# Minibinder design against a Paenibacillus Panacea domain protein

The target was the antitoxin SocA-like Panacea domain-containing protein from Paenibacillus.

Target sequence: MLIDKSQYSSVPSSIELLFENDKLDIMKILCLIYALSVKRQRYIKASEILFYFALVNYNLIGIFGGNDCITSPNLYFRFQARFKPLLISMEKLGLLELNANVFTKPEDIKFKITIKGRGFFEENKSEFFIELQEKYLETFELVKFTSENSKKLKEGKL

Starting binder: SDKLKKRIERLLQLIDPLIPVLKKRIKEKDKKNEKKYKKQLRILRYLKKILKENKDIDKKEYEIIRGIVGTILADVVLDELENQ

Predicted starting complex, target first:
């Protein structure tokens, strides 16, 4: 008697199409800003949030170690286009507070996690987001957000 | 390996609380989202069955399942905010 591998195999392909979801990215960003705010609450540049999000979630740390620096540059650029609208939607949900006025350039916009955002993450952090938080904290020790490192990340796209 | 078996056990512990939450939402007859919640519930039950019964789940399969559970988890928790 032959056992059909599909009976014991991995997730059907129709379920795999659920991976790309704005809500998961919102929770990953919230986790990142929570981790960046562990030592103190501060306004964080959107560029710093993007920098660490990309390093962890797109496996770009290798650019700074000289090893596996081959990534999907299209994936990074597509996320960059979605990134600021995601932050704005998080602000509308009350998870973030933005720091900007009518004279602030879009690239200079900063965000701070709110009391609601901290409480929401703490009430809903599961093992999934605890593991992600640990990856962010480790990455902060390995790669600092500097103008030089930001330039290296952007230049890897060319 | 023993590390992968522990990760699967923790993933099951992540799935288990989600199932009654989705059942309650379906019972509340939120017509806007009822179809979504029924689909998510079917997916979680299927994944739970695979994780419990398939002893040959490798790390690649584990990561796929973990991603799907994370997506459903994020949707469940964020729907509370959007309905306020």
């Amino acid at each position: 008697m032959l056992i059909d591998k599909s009976q014991y195999s991995s997730v059907p392909s129709s379920i795999e199409l659920l991976f790309e979801n704005d809500k998961l990215d919102i929770m990953k960003i919230l986790c990142l800003i929570y981790a960046l705010s562990v030592k103190r609450q501060r306004y964080i540049k959107a560029s710093e949030i993007l920098f660490y999000f990309a390093l962890v979630n797109y496996n770009l740390i290798g650019i700074f170690g000289g090893n596996d620096c081959i990534t999907s540059p299209n994936l990074y650029f597509r996320f960059q286009a979605r990134f600021k609208p995601l932050l704005i939607s998080m602000e509308k949900l009350g998870l973030l507070e933005l720091n900007a006025n009518v004279f602030t350039k879009p690239e200079d916009i900063k965000f701070k996690i709110t009391i609601k955002g901290r409480g929401f993450f703490e009430e809903n952090k599961s093992e999934f987001f605890i593991e992600l938080q640990e990856k962010y904290l480790e990455t902060f020790e390995l790669v600092k957000f500097t103008s030089e490192n930001s330039k290296k990340l952007k230049e890897g796209k060319l | 390996s023993d590390k992968l078996k522990k990760r699967i056990e923790r993933l099951l512990q992540l799935i288990d609380p989600l199932i009654p939450v989705l059942k309650k939402r379906i019972k509340e007859k939120d017509k806007k989202n009822e179809k979504k919640y029924k689909k998510q519930l079917r997916i979680l039950r299927y994944l739970k069955k695979i994780l419990k019964e398939n002893k040959d789940i490798d790390k690649k399969e584990y990561e796929i399942i973990r991603g799907i559970v994370g997506t459903i988890l994020a949707d469940v928790v964020l729907d509370e905010l959007e309905n306020q």

All structures and effects on binding were computed, and none has been checked by experiment.

## Binder residues near target S10 and S126

Round 1 considered E61→T, in the binder's helix 3, which was predicted to leave binding about the same. E61 had hydrogen-bonded to the backbone of target S10, whereas the shorter threonine found no steady partner. That bond apparently contributed little, and the starting design remained the template for further substitutions.

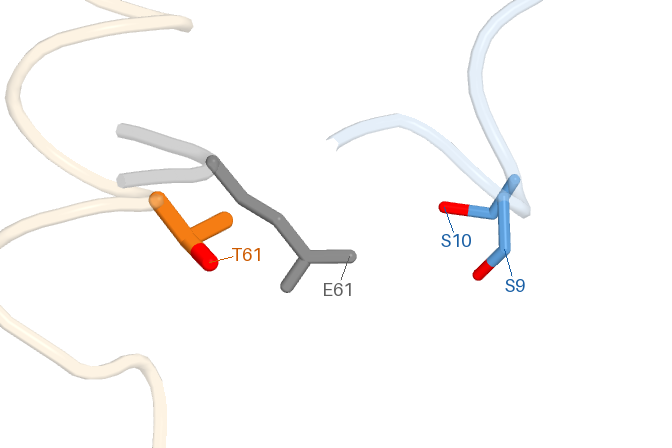
E61→T near target S9 and S10, with the old side chain in gray, the new one in orange and target residues in blue. Dashes in these pictures mark polar contacts in a single prediction; the text follows the consensus of the predictions, so the two can differ.

In round 2, incorporating G70→H in helix 3 boosted predicted affinity greatly. Glycine had only grazed target L24 and F128. Histidine hydrogen-bonded to target S126 and packed against S126, F128 and F129, so its polar ring probably filled unused space while suiting both the serine and its aromatic neighbors. Elsewhere, binder R7 gained salt bridges to target E127 and E131, while binder R10, I68 and L73 lost some packing. This design became the template.

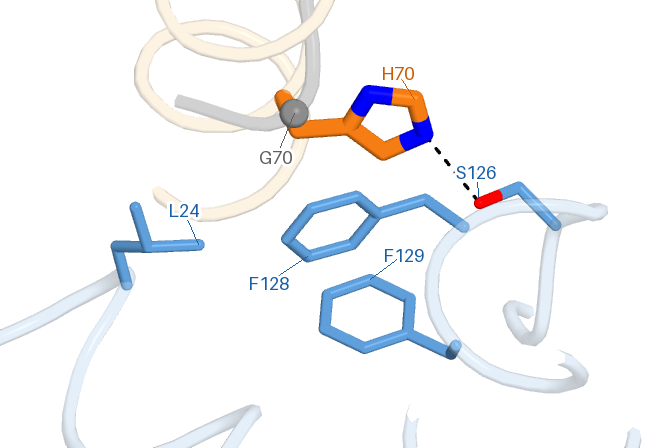
G70→H with target L24, S126, F128 and F129.

Round 3 paired I50→F in helix 2 with E61→L, and the modeled effect on affinity was strongly detrimental. Neither residue at position 50 touched the target consistently, and leucine gave up only a glancing contact between E61 and target S9. The binder shifted on the target, but the contacts did not explain so large a loss or show which substitution caused it. Both were dropped.

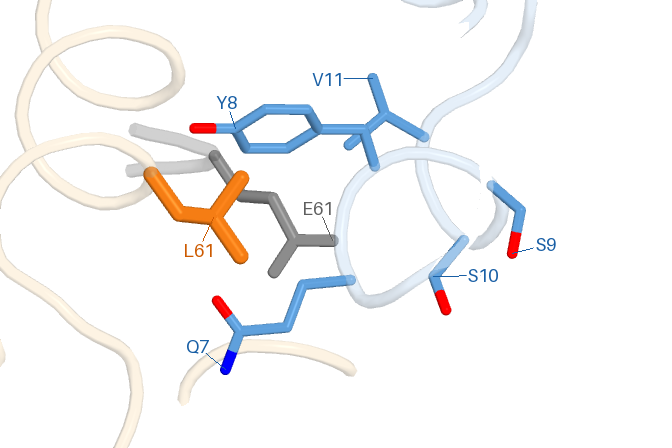
E61→L beside target Q7 through V11.

## The middle of helix 3

Round 4 considered T71→I, which improved predicted binding. Threonine had packed against target N21 alone. With the binder repositioned, isoleucine also reached target L18 and L24, suggesting that this spot suited a larger, wholly nonpolar side chain. Binder D75 stopped packing against target K23, and I71 entered the template.

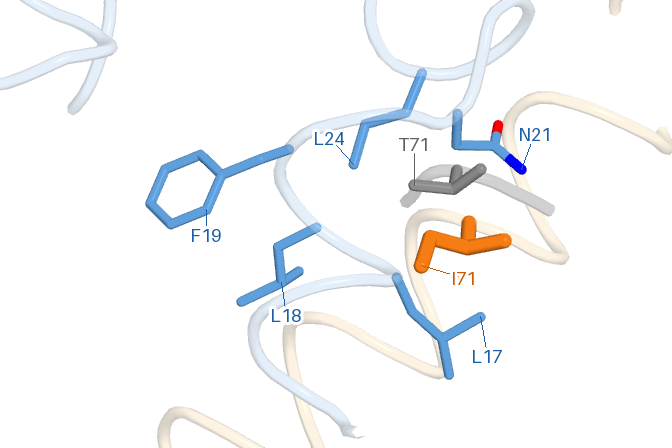
T71→I with target L17, L18, F19, N21 and L24.

Incorporating I68→K and L73→M together in round 5 raised the expected affinity. The binder moved again, and position 68 stayed marginal, with isoleucine brushing target L18 before and lysine brushing F19 after. Methionine packed against target N124 and F129, which leucine had only skimmed. Its flexible chain may have fitted there better, though neither substitution was tried alone. Both were carried forward.

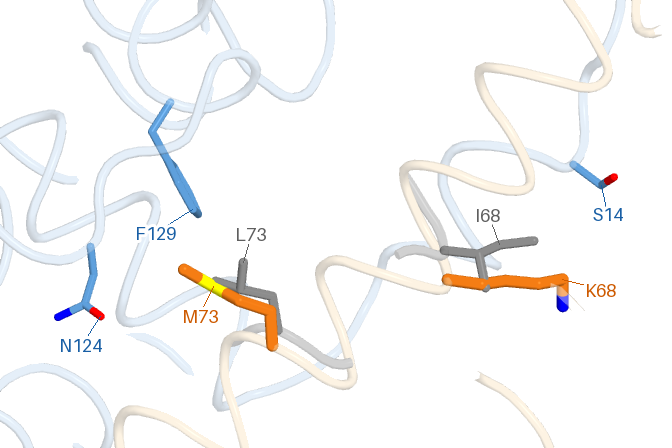
I68→K and L73→M with target S14, N124 and F129.

For G67→Q in round 6, no clear effect on affinity was expected. A faint contact with target F19 gave way to an equally faint one with L24, the binding position changed, and binder V77 lost its packing against target M27. Unlike at position 70, replacing glycine created no firm contact, and the template kept G67.

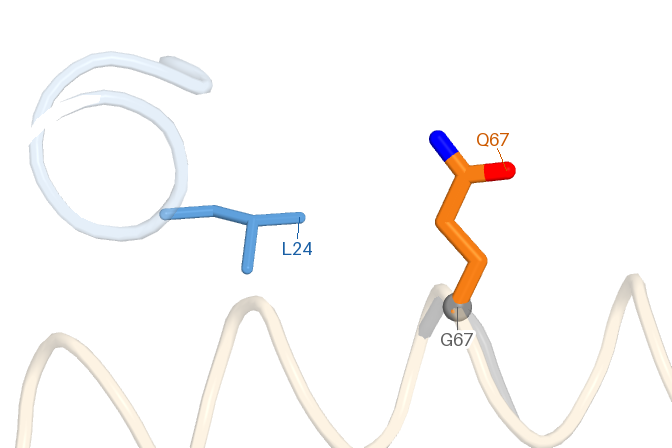
G67→Q near target L24, with the old binder overlaid on the new pose.

## Facing target E127 and E131

Round 7 considered R7→H in helix 1, which left modeled binding essentially unchanged. Arginine had packed against target E127 and formed salt bridges with E127 and E131. Histidine kept the packing and hydrogen-bonded to E127, while binder I64 picked up target L18. The salt bridges seemed replaceable, but the template retained R7.

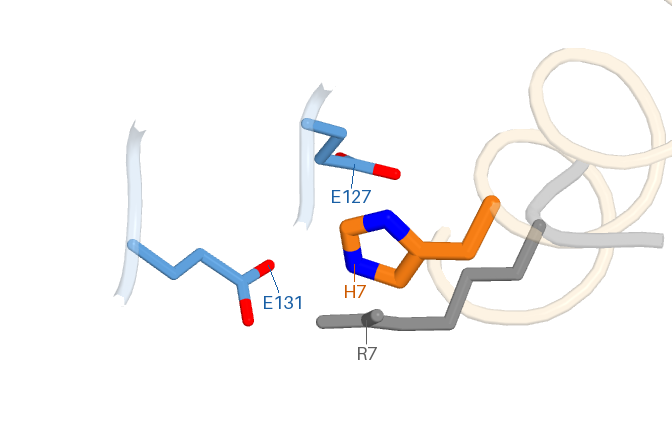
R7→H with target E127 and E131.

In round 8, incorporating R66→F in helix 3 sharply reduced predicted affinity. Phenylalanine still packed against target F128 but could not reproduce arginine's salt bridge to E131. Binder H70 also lost its packing against target F129, as did V77 against M27. The position probably needed a positive charge as well as a nonpolar stem, although the disturbance at H70 may have contributed. R66 stayed.

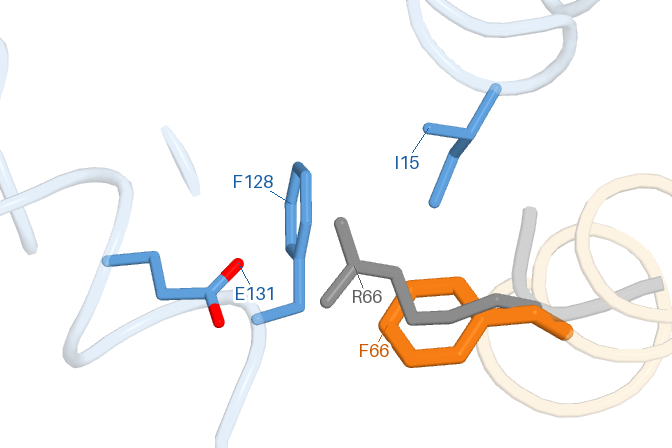
R66→F with target I15, F128 and E131.

The computed effect of R7→Q in round 9 was negligible. The binder shifted, and neutral glutamine made only passing contact with target E127 and E131. Together with the histidine result, this suggested that charge pairing from position 7 was dispensable, perhaps because water competes well for such partners. The template was unchanged.

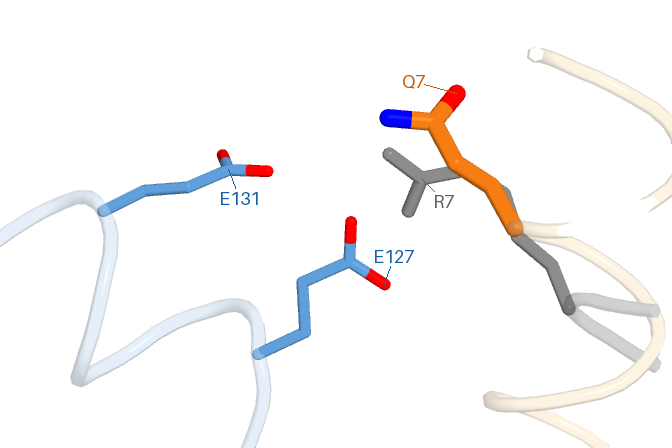
R7→Q with target E127 and E131.

Round 10 considered Y62→W in helix 3, which was expected to bind much like the template. Tyrosine had just reached target E127, and the larger ring made no lasting contact, so its extra surface apparently went unused. Binder V77 again lost target M27. The substitution was not kept.

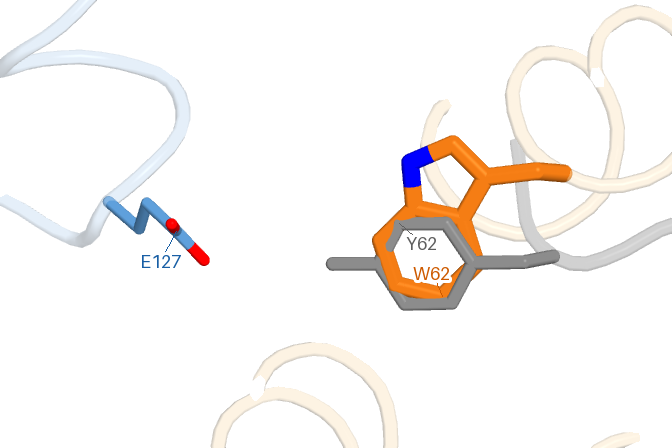
Y62→W near target E127.

## The N-terminal end of helix 3

Incorporating E63→P in round 11 did not appreciably alter predicted affinity. Neither residue held a contact with the target, and V77 in the binder once more came off target M27. Proline usually disrupts helices but is easier to accommodate near their start, which may explain the tolerance. E63 remained.

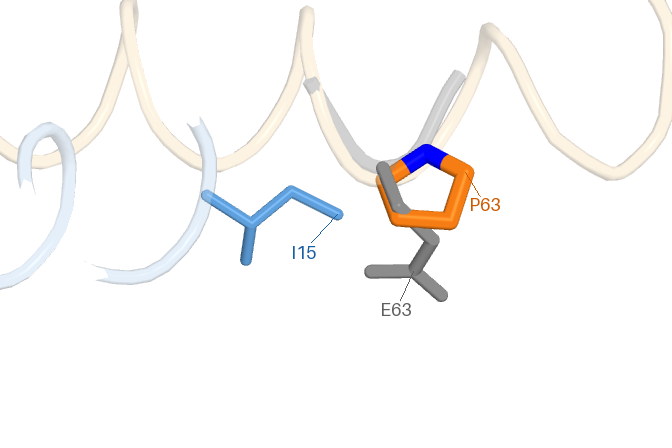
E63→P near target I15.

For K60→G in round 12, the modeled effect was again negligible. Neither lysine nor glycine engaged the target steadily, so removing the side chain sacrificed no evident interaction. The template kept K60.

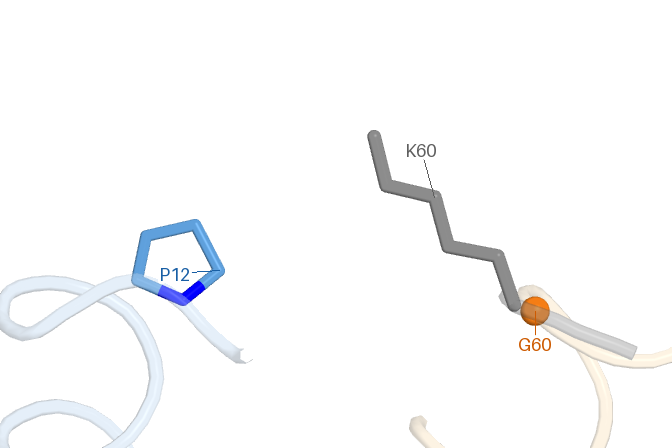
K60→G near target P12.

Round 13 considered E63→R, which was predicted to make little difference to binding. Where glutamate had no steady partner, arginine packed against target I15 and formed a salt bridge with E16. These contacts looked complementary, but may only have offset the cost of ordering a long, flexible side chain. The substitution was not carried forward.

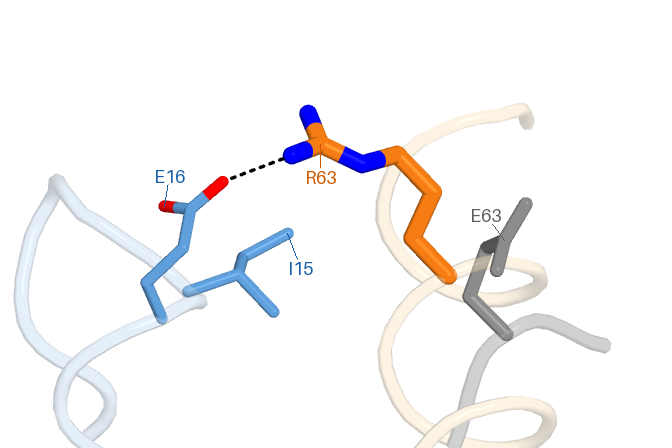
E63→R with target I15 and E16.

## Along helices 3 and 1

In round 14, incorporating I64→G and L78→Y, both in helix 3, greatly reduced predicted affinity. No reliable binding arrangement emerged, so the new contacts could not be assessed. I64 had only grazed target F19, whereas L78 had nestled against target K23, I26, M27 and F120. Tyrosine may have crowded that site, or glycine may have weakened the helix, and the round could not separate these possibilities. Both were discarded.

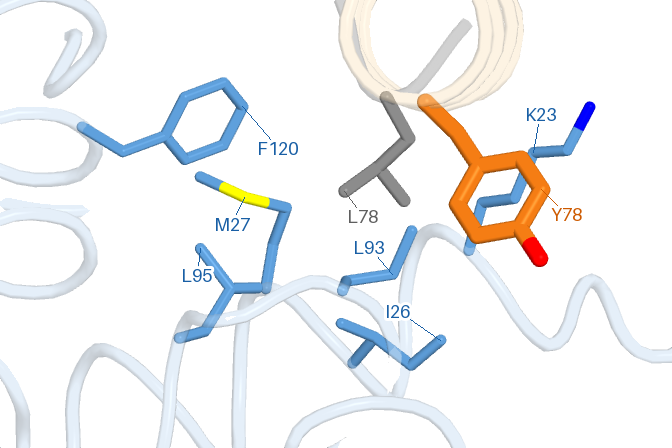
L78→Y with target K23, I26, M27, L93, L95 and F120.

For R25→F in round 15, no real change in affinity was expected. This helix 1 position had no sustained contact with the target as either residue, so the aromatic ring presumably had nothing there to pack against. The template kept R25.

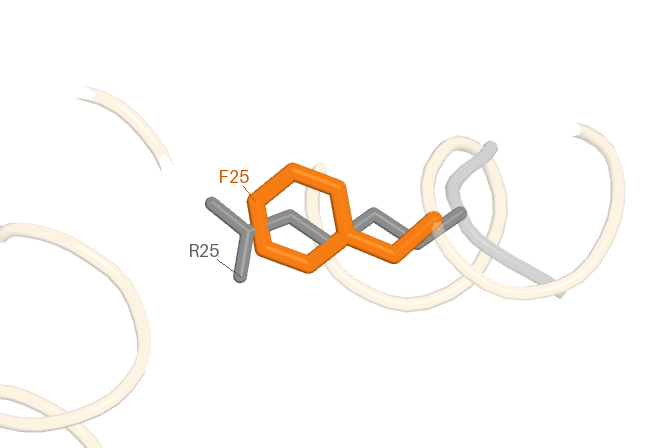
R25→F, with the old binder overlaid on the new pose and no target residue close enough to draw.

## The resulting complex

The best design was the template from round 5, carrying I68→K, G70→H, T71→I and L73→M. It was predicted to bind far better than the starting design, and its interface was modeled with confidence.

Final binder: SDKLKKRIERLLQLIDPLIPVLKKRIKEKDKKNEKKYKKQLRILRYLKKILKENKDIDKKEYEIIRGKVHIIMADVVLDELENQ

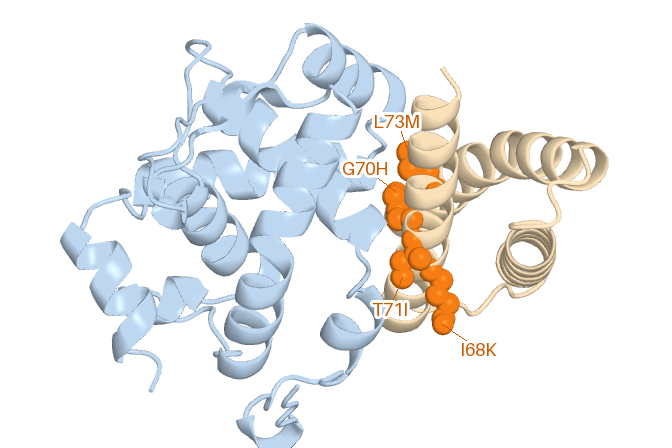
The whole final complex, with the target in pale blue, the binder in pale orange and side chains that differ from the start as orange spheres.

## What the predictions favored

The predictions favored an interface carried by binder helix 3. The clearest gain came from histidine at position 70, which hydrogen-bonded to target S126 and lay against F128 and F129. Position 71 preferred the nonpolar bulk of isoleucine, which finally rested on target F19, N21 and L24. Methionine at 73 fitted against target N124 and F129, though its benefit was seen only alongside K68. Position 66 favored arginine, packing against target F128 while pairing with E131.

Farther along the helix, binder A74, V77, L78 and L81 covered a largely hydrophobic target surface that included L24, I26, M27, L95 and F120, while binder D75 and D79 paired with target K23. None was varied alone, so the case for aliphatic and acidic side chains there rested mainly on their modeled contacts.

Binder positions 7, 25, 60, 62, 63 and 67 tolerated the substitutions tried but offered no predicted gain, even when a new salt bridge formed. The predictions argued against trading R66 for an uncharged aromatic residue, and against the combinations I50→F with E61→L and I64→G with L78→Y.